A small helical binder faces a mixed chemical problem on the conjugative transposon protein TcpC from Eubacteriales. The site spreads across helices, strands and loops, with aromatic and aliphatic side chains lying among charged groups and exposed backbone. A partner has to cover the nonpolar surface while making up for the water it strips from polar atoms. Every structure and every verdict on binding here comes from computation, and none from experiment.

The target sequence, which may be one domain of the protein, is: MLRRYKNFTAIDTHTVHEKEIIQLRLNDTNGIENFVKNFAKAYYSWDTSKEAIEARTTEISKYLTKELQDLNSDTIRTDIPNSATVTNVLVWNVKQSGTDDFTVAYEVDQQVKEGEQTQAVIENYTVTVHVDKGGAMVITQNPTLVLHKDDNWKIVE

The starting binder is: SRERRRRLLEESLEIMRVASYRKYRVPYHFFRLVEKYLERLIESGGEGIKLLREAYENVVQIVEVANYRKLPVEVFERVVRLLERVIRESQ

Predicted complex (target, then binder):
């Protein structure tokens, strides 16, 4: 259902100054894309040792507001029956959703291991990224899963 | 705030809807997020607290069963219905 595309903000420019603003926005989009890719590589990978859980918690915290750090603390347990590794992250939409806020849509490809079975899982998410005046980025809403209605888009177990 | 309350409800509902559809594709930590969202909603004391407590109890069962993939789909669907009611009754 969701299409891959890159979309630049609706800043409309017809002057040299306005063209410079568009170029800055394009550079910001690349930075936002990389920020989300790096977040997703950590967020959607997990292993069940205490060391792996702590390392993941530390890494994802670099991308999150303090509130989201708290919400995401201890969300992985040592007795979960699977582990996952991100094999690819594809950002397919970056859309300005507020003055300094961007909604980012991305695909995550995972290998999920449970016992002797390994399964490829592909799923789509969105996050909201805030970019301050200094260019610092932070995720301000936890990822939301993209729901696909059954209209020739069934998810096979 | 009211907007934040609505956001937590909608995010919880979305996760549980996806889980009722394809639970093996929902990472475990999203169910932990729902548990925490519902705790915060209950602590705030807003509308629908009885329904929220019931939804919370069901989510705790999901989180406590390490292999949630073996749970019947009705467990997830019940949480969806409870959260849908909270949203309807809060409008």
């Amino acid at each position: 259902m969701l299409r891959r595309y890159k979309n630049f903000t609706a800043i409309d420019t017809h002057t040299v100054h306005e063209k410079e603003i568009i170029q800055l926005r394009l550079n910001d989009t690349n930075g936002i894309e990389n920020f989300v890719k790096n977040f997703a590589k950590a967020y959607y990978s997990w292993d069940t040792s205490k060391e792996a859980i702590e390392a993941r918690t530390t890494e994802i915290s670099k991308y999150l507001t303090k509130e989201l750090q708290d919400l995401n603390s201890d969300t992985i347990r040592t007795d979960i029956p699977n582990s996952a590794t991100v094999t690819n992250v594809l950002v397919w939409n970056v859309k300005q959703s507020g003055t300094d806020d961007f909604t980012v849509a991305y695909e995550v490809d995972q290998q999920v291991k449970e016992g002797e079975q390994t399964q490829a899982v592909i799923e789509n998410y969105t996050v909201t990224v805030h970019v301050d005046k200094g260019g610092a980025m932070v995720i301000t809403q936890n990822p939301t899963l993209v729901l696909h209605k059954d209209d020739n888009w069934k998810i096979v177990e | 705030s009211r907007e934040r309350r609505r956001r937590l409800l909608e995010e919880s509902l979305e996760i549980m809807r996806v889980a009722s559809y394809r639970k093996y594709r929902v990472p475990y930590h999203f169910f932990r997020l729902v548990e925490k969202y519902l705790e915060r909603l209950i602590e705030s004391g807003g509308e629908g607290i009885k329904l929220l407590r019931e939804a919370y109890e069901n989510v705790v069962q999901i989180v406590e069963v390490a292999n949630y993939r073996k749970l019947p789909v009705e467990v997830f669907e019940r949480v969806v219905r409870l959260l849908e009611r909270v949203i309807r009754e809060s409008q």

Binder helix 2 lies along the site, flanked by contacts from helix 1, helix 3 and the loops. All substitutions are in the binder, and each mutant is built on and compared with the working design, the best so far.

The first mutant combines R22L and H29F, and predicted binding is improved. In helix 2, H29 packs against target Y43, W46, T75 and I76; F29 keeps these neighbors and adds target Y44 and R56. A nonpolar ring plausibly suits this largely aromatic pocket better than a polar imidazole. In the preceding loop, L22 gives up the contacts of R22, including a salt bridge to target E123, which binder R25 takes over. The two effects cannot be separated, and both substitutions enter the working design.

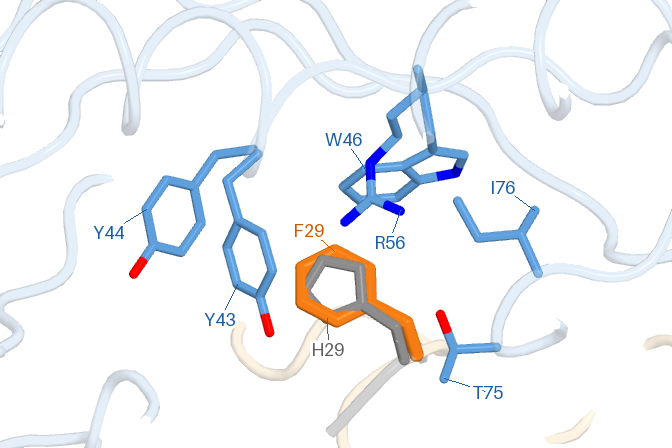
H29F among target Y43, Y44, W46, R56, T75 and I76, with the old side chain gray, the new one orange and target residues blue. Here and below, any dashes link polar atoms that lie close in one sampled model; the text follows the consensus of the predictions, so the two can differ.

With K36Q and R69Y, computed binding goes down sharply. K36, in helix 2, donates hydrogen bonds to the backbone of target D70, L71 and S73, whereas neutral glutamine keeps only the bond to L71. The loop residue R69 forms a salt bridge with target E114, but tyrosine merely grazes target I122 and E123. The binder shifts on the site, perhaps because two polar anchors weaken together.

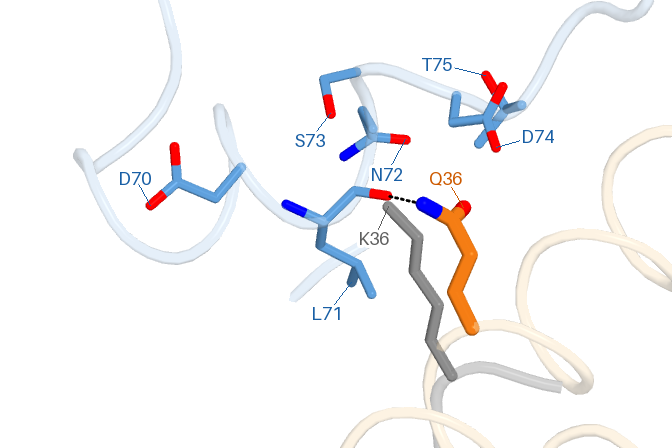
K36Q beside target residues D70 through T75.

Pairing Y24L with F29H is computed to be strongly unfavorable. The loop residue Y24 rests on target Q119 and V121, and leucine finds no lasting contact. Histidine at 29 retains only target Y43 and W46 of the six pocket neighbors, and the binder moves. Either loss of packing could contribute.

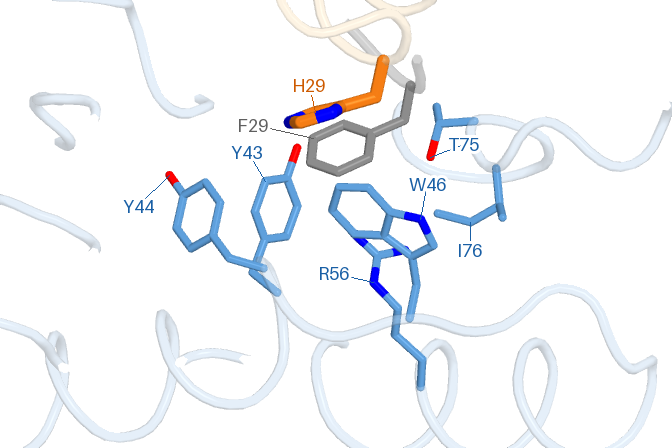
F29H with target Y43, Y44, W46, R56, T75 and I76.

For Y28F with V63L, the predicted effect is strongly negative. Y28 in helix 2 lies against target R77 and I80, while the backbone of V63 in helix 3 hydrogen-bonds to the same arginine. The mutant cannot be placed reliably on the target, so no new contacts show whether the missing hydroxyl or the larger leucine is responsible.

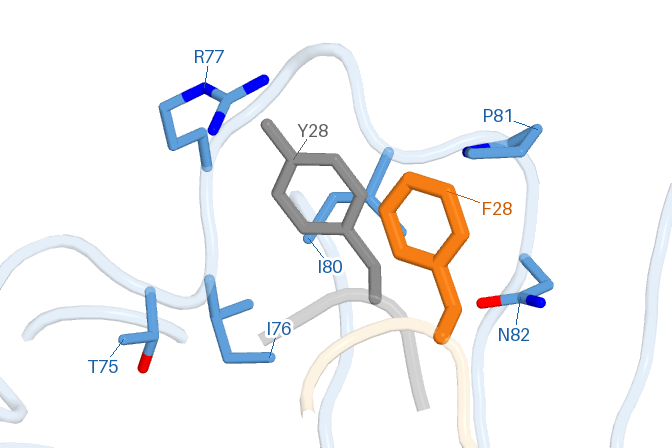
Y28F near target T75, I76, R77, I80, P81 and N82.

R40Q together with R69K reduces predicted binding. R40, in helix 2, pairs with target E67 and packs on target L71; glutamine loses the charge pair and hardly reaches the leucine. K69 preserves the salt bridge to target E114. This makes position 40 the likelier cause, although the binder also shifts and loses some packing at Y28, F29 and F30.

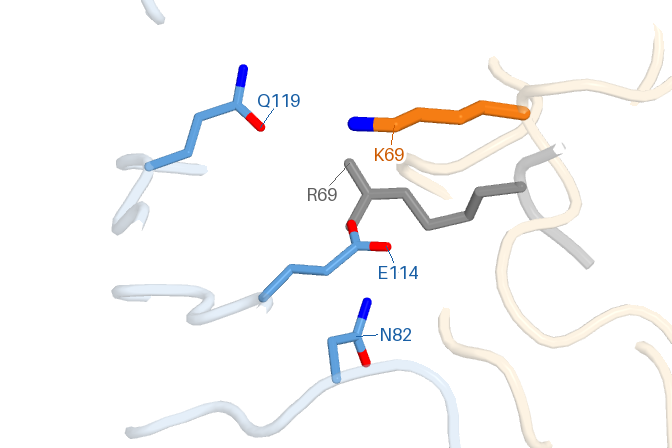
R69K with target N82, E114 and Q119.

The combination of P27R and L33F sends computed binding far down. P27, just before helix 2, sits against target W46, and L33 within that helix touches target L71. No dependable binding arrangement emerges for the mutant. Replacing a rigid proline may loosen the loop, and phenylalanine may crowd the interface, but both explanations are inferences.

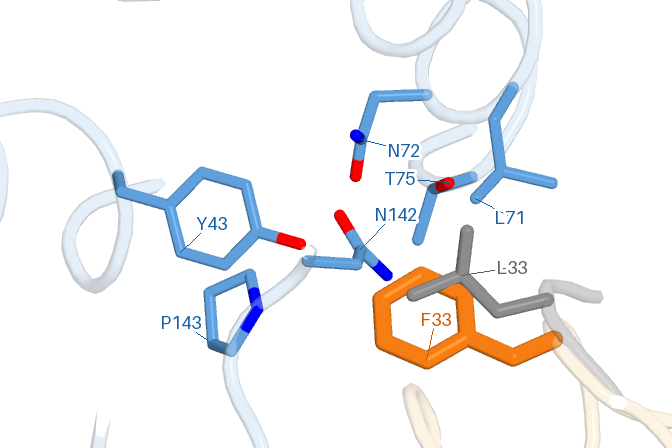
L33F among target Y43, L71, N72, T75, N142 and P143.

The next mutant carries E14P and Y37F, and its predicted binding is greatly reduced. E14 in helix 1 packs on target L145, a contact that proline loses. In helix 2, F37 still packs on target L71 as tyrosine does. Proline lacks the amide hydrogen a helix needs, so it may distort helix 1. Consistent with this, the binder shifts, and R4 and V18 in that helix lose target E67 and L147, respectively.

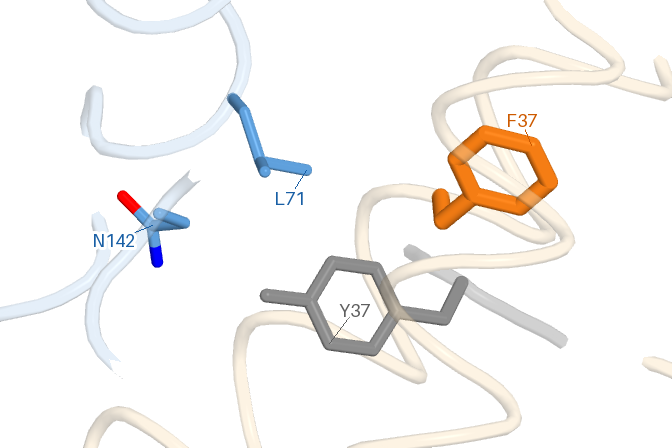
Y37F beside target L71 and N142.

S44A with R85E is computed to be favorable. Neither position, in helices 2 and 4 respectively, makes steady contact with the target before or after, so the contacts do not explain the gain. Alanine favors a helix more than serine does, and the charge reversal might alter electrostatics within the binder. Both substitutions are carried forward.

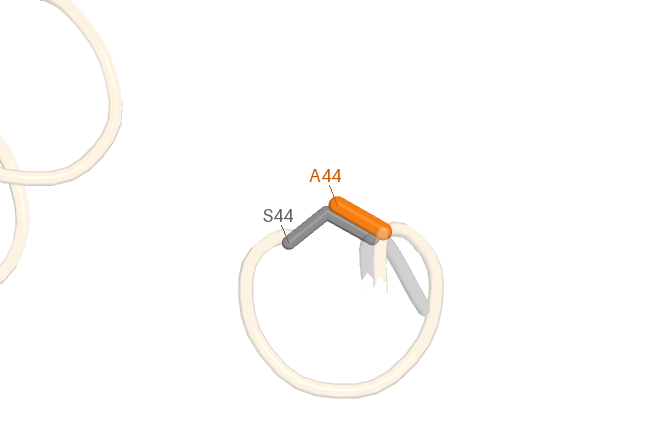
S44A, with no target residue close enough to be drawn.

Introducing L33W and K36N has a large negative predicted effect. The mutant has no reliable position on the target, where the working design uses L33 to pack on target L71 and K36 to bond to the backbone around it. Tryptophan is much bulkier than leucine, while asparagine is shorter than lysine and uncharged. Both aromatic replacements at 33 accompany severe losses, which suggests limited room, though neither is tested alone.

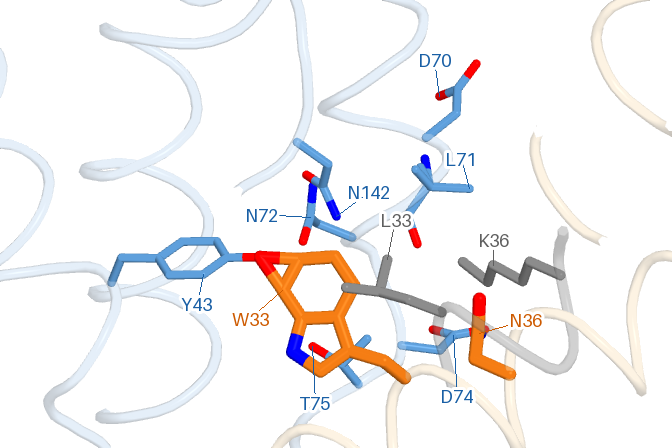
L33W and K36N with target Y43, D70, L71, N72, D74, T75 and N142.

When K36N is paired with E64Q, computed binding goes down. Asparagine keeps just one of lysine's three backbone partners, target L71, much as glutamine does. E64 in helix 3 only brushes target R77, and Q64 has no steady contact. The more substantial loss is at 36, where a long side chain ending in an ammonium group appears well suited to a cluster of carbonyl oxygens.

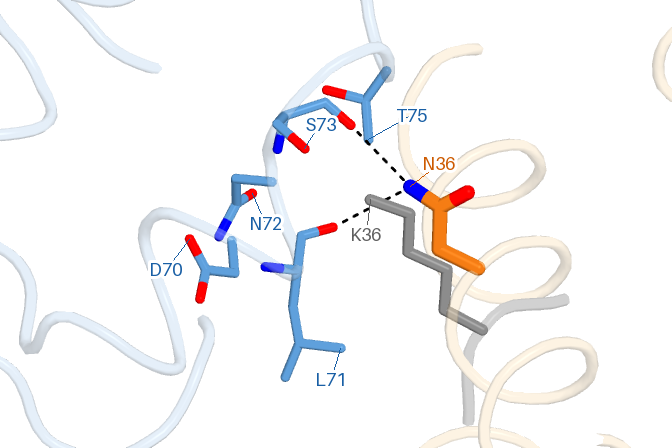
K36N beside target D70, L71, N72, S73 and T75.

Y28F and R32Q together are computed to be highly unfavorable. F28 stays against target R77 but loses target I80. In helix 2, R32 forms both a salt bridge and a backbone hydrogen bond with target D74; glutamine makes neither and keeps only the packing on target T75. Both mutants containing Y28F fare badly, but each has a second substitution, so the value of the hydroxyl remains uncertain.

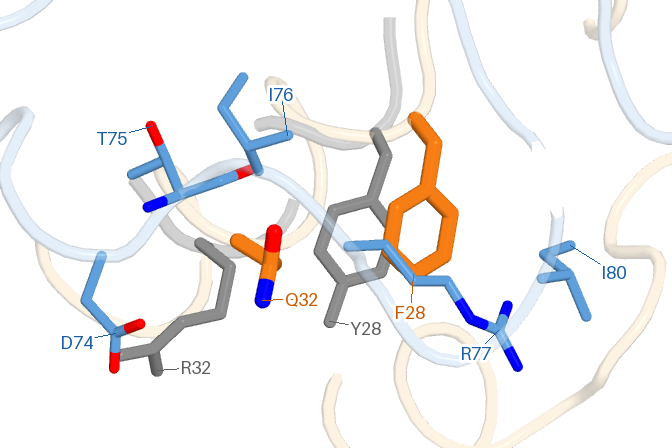
R32Q and Y28F with target D74, T75, I76, R77 and I80.

With E14R and Y24F, predicted binding is essentially unchanged. E14 here packs on target T144 and L147, whereas arginine packs on target T144 and L145 and hydrogen-bonds to the L145 backbone. F24 retains tyrosine's contact with target Q119. The extra bond brings no net benefit in this pairing, and the working design stays as it is.

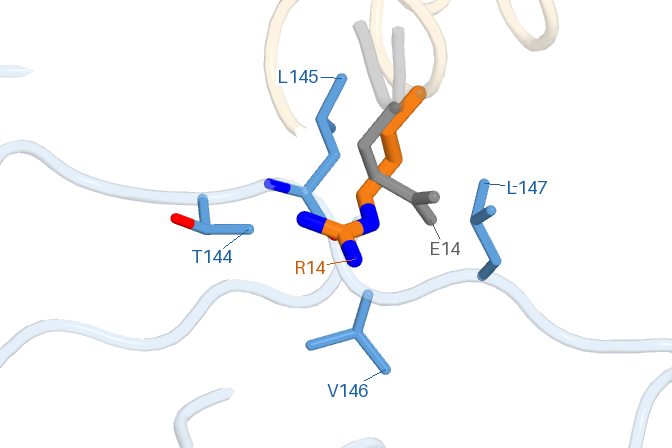
E14R alongside target T144, L145, V146 and L147.

The predicted effect of F29H with S90E is negative. Histidine keeps target Y43, W46, T75 and I76 but loses target Y44. Position 90, in helix 4, has no steady target contact as either residue. An indirect effect there is possible, but all three comparisons at 29 now agree in favoring the design with phenylalanine.

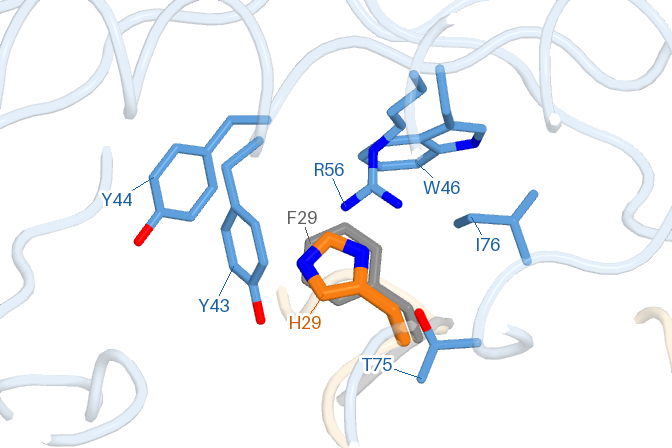
F29H amid target Y43, Y44, W46, R56, T75 and I76.

Predicted binding is severely reduced by V63G with R69L. Leucine cannot replace the salt bridge from R69 to target E114. Glycine could in principle keep the backbone bond from position 63 to target R77, but its flexibility may weaken helix 3. The mutant yields no trustworthy complex in which to check either idea.

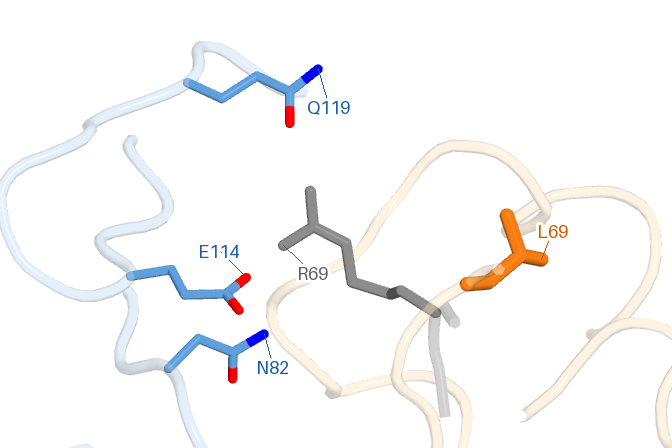
R69L near target N82, E114 and Q119, with the mutant overlaid on the working design's pose.

E11Q and E14N, both in helix 1, make computed binding go up substantially. E11 only skims target Q141, N142 and T144, while Q11 hydrogen-bonds to the backbone of target N142. N14 packs on target T144 and L145 and bonds to the L145 backbone. Unlike carboxylates, amides can donate hydrogen bonds to carbonyl oxygens, which may explain the fit. Binder Y21 also gains packing on target L147. Since R14 bonds to the same residue without a net gain, that bond alone is probably not the explanation. Both substitutions join the working design.

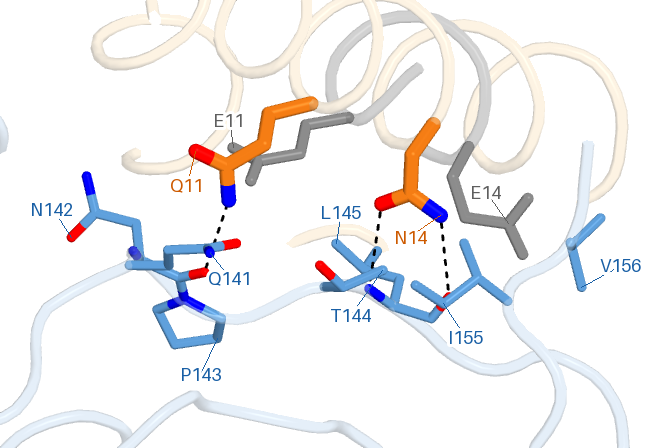
E14N and E11Q with target Q141 through L145, I155 and V156.

V63I with E64Q leaves predicted binding about the same. Both helix 3 positions lose their backbone hydrogen bonds to target R77, while binder L22 and Y28 gain packing on target L147 and P81, respectively. The bonds may contribute little, or the new packing may compensate. Neither substitution is kept.

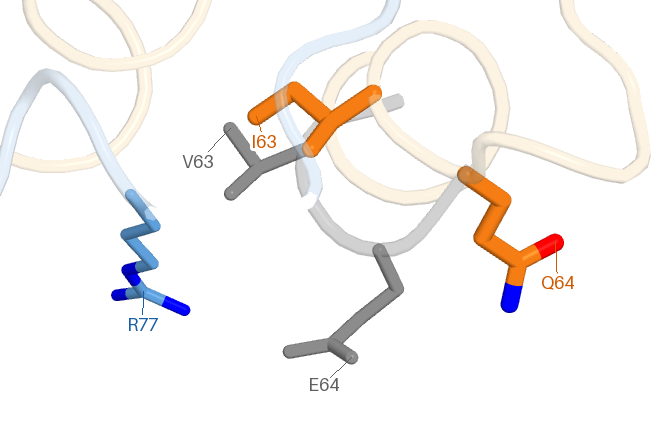
V63I and E64Q beside target R77.

Combining R17H with R69H is computed to be very unfavorable. Position 17, in helix 1, has no steady target contact in either form. Histidine, shorter than arginine and mostly neutral, trades the salt bridge at target E114 for a hydrogen bond to target E123. The binder shifts, and helix 1 loses contacts with target E67, Q141 and N142. Every mutant that removes the positive charge at 69 fares very badly, although each also carries another change.

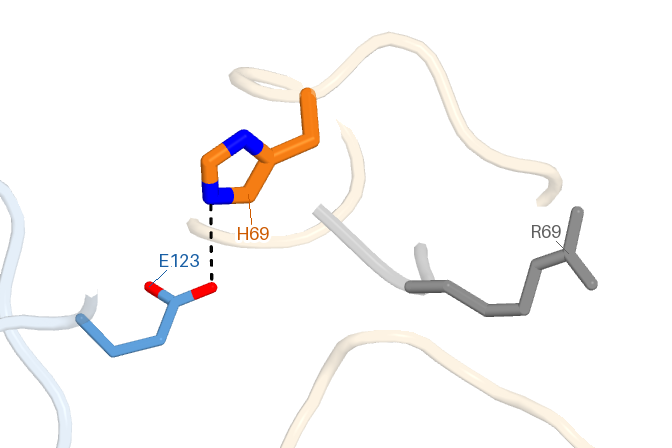
R69H near target E123, with the working design overlaid on the mutant's pose.

The best design overall carries E11Q, E14N, R22L, H29F, S44A and R85E. Its predicted binding is greatly improved over the start, and its interface is modelled with confidence.

Its sequence is: SRERRRRLLEQSLNIMRVASYLKYRVPYFFFRLVEKYLERLIEAGGEGIKLLREAYENVVQIVEVANYRKLPVEVFERVVRLLEEVIRESQ

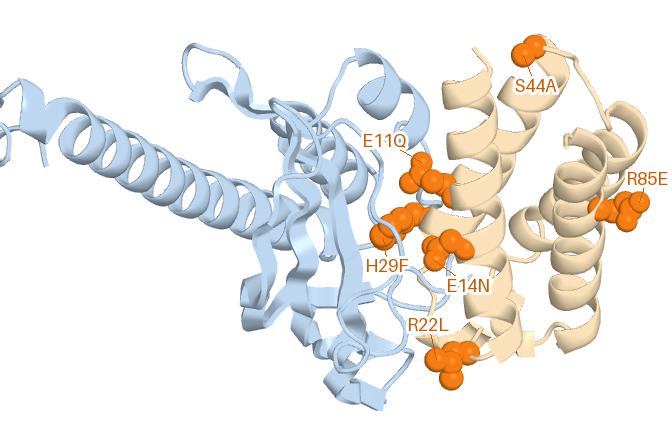
The whole final complex, with the target pale blue, the binder pale orange and side chains that differ from the start as orange spheres.

The predictions favor an interface centered on binder helix 2. Phenylalanine at 29 fits among target Y43, Y44 and W46, with F30 reaching target Y44, Y125, P143 and L145. P27, Y28 and a modestly sized L33 complete the packing. Around this core, the favored designs keep long positive side chains: R32 at target D74, K36 at the backbone of target D70, L71 and S73, R40 near target E67 and L71, and R69 at target E114. On helix 1, they favor the neutral amides Q11 and N14 together, facing the backbone of target N142 and L145.

The changes to avoid, on these predictions, are histidine at 29, aromatic bulk at 33, loss of the hydroxyl at 28, neutral replacements for the positive anchors, and helix-disrupting residues such as proline at 14 or glycine at 63. Because the substitutions come in pairs, each preference is an inference, best supported where several mutants agree, as at 29, 36 and 69.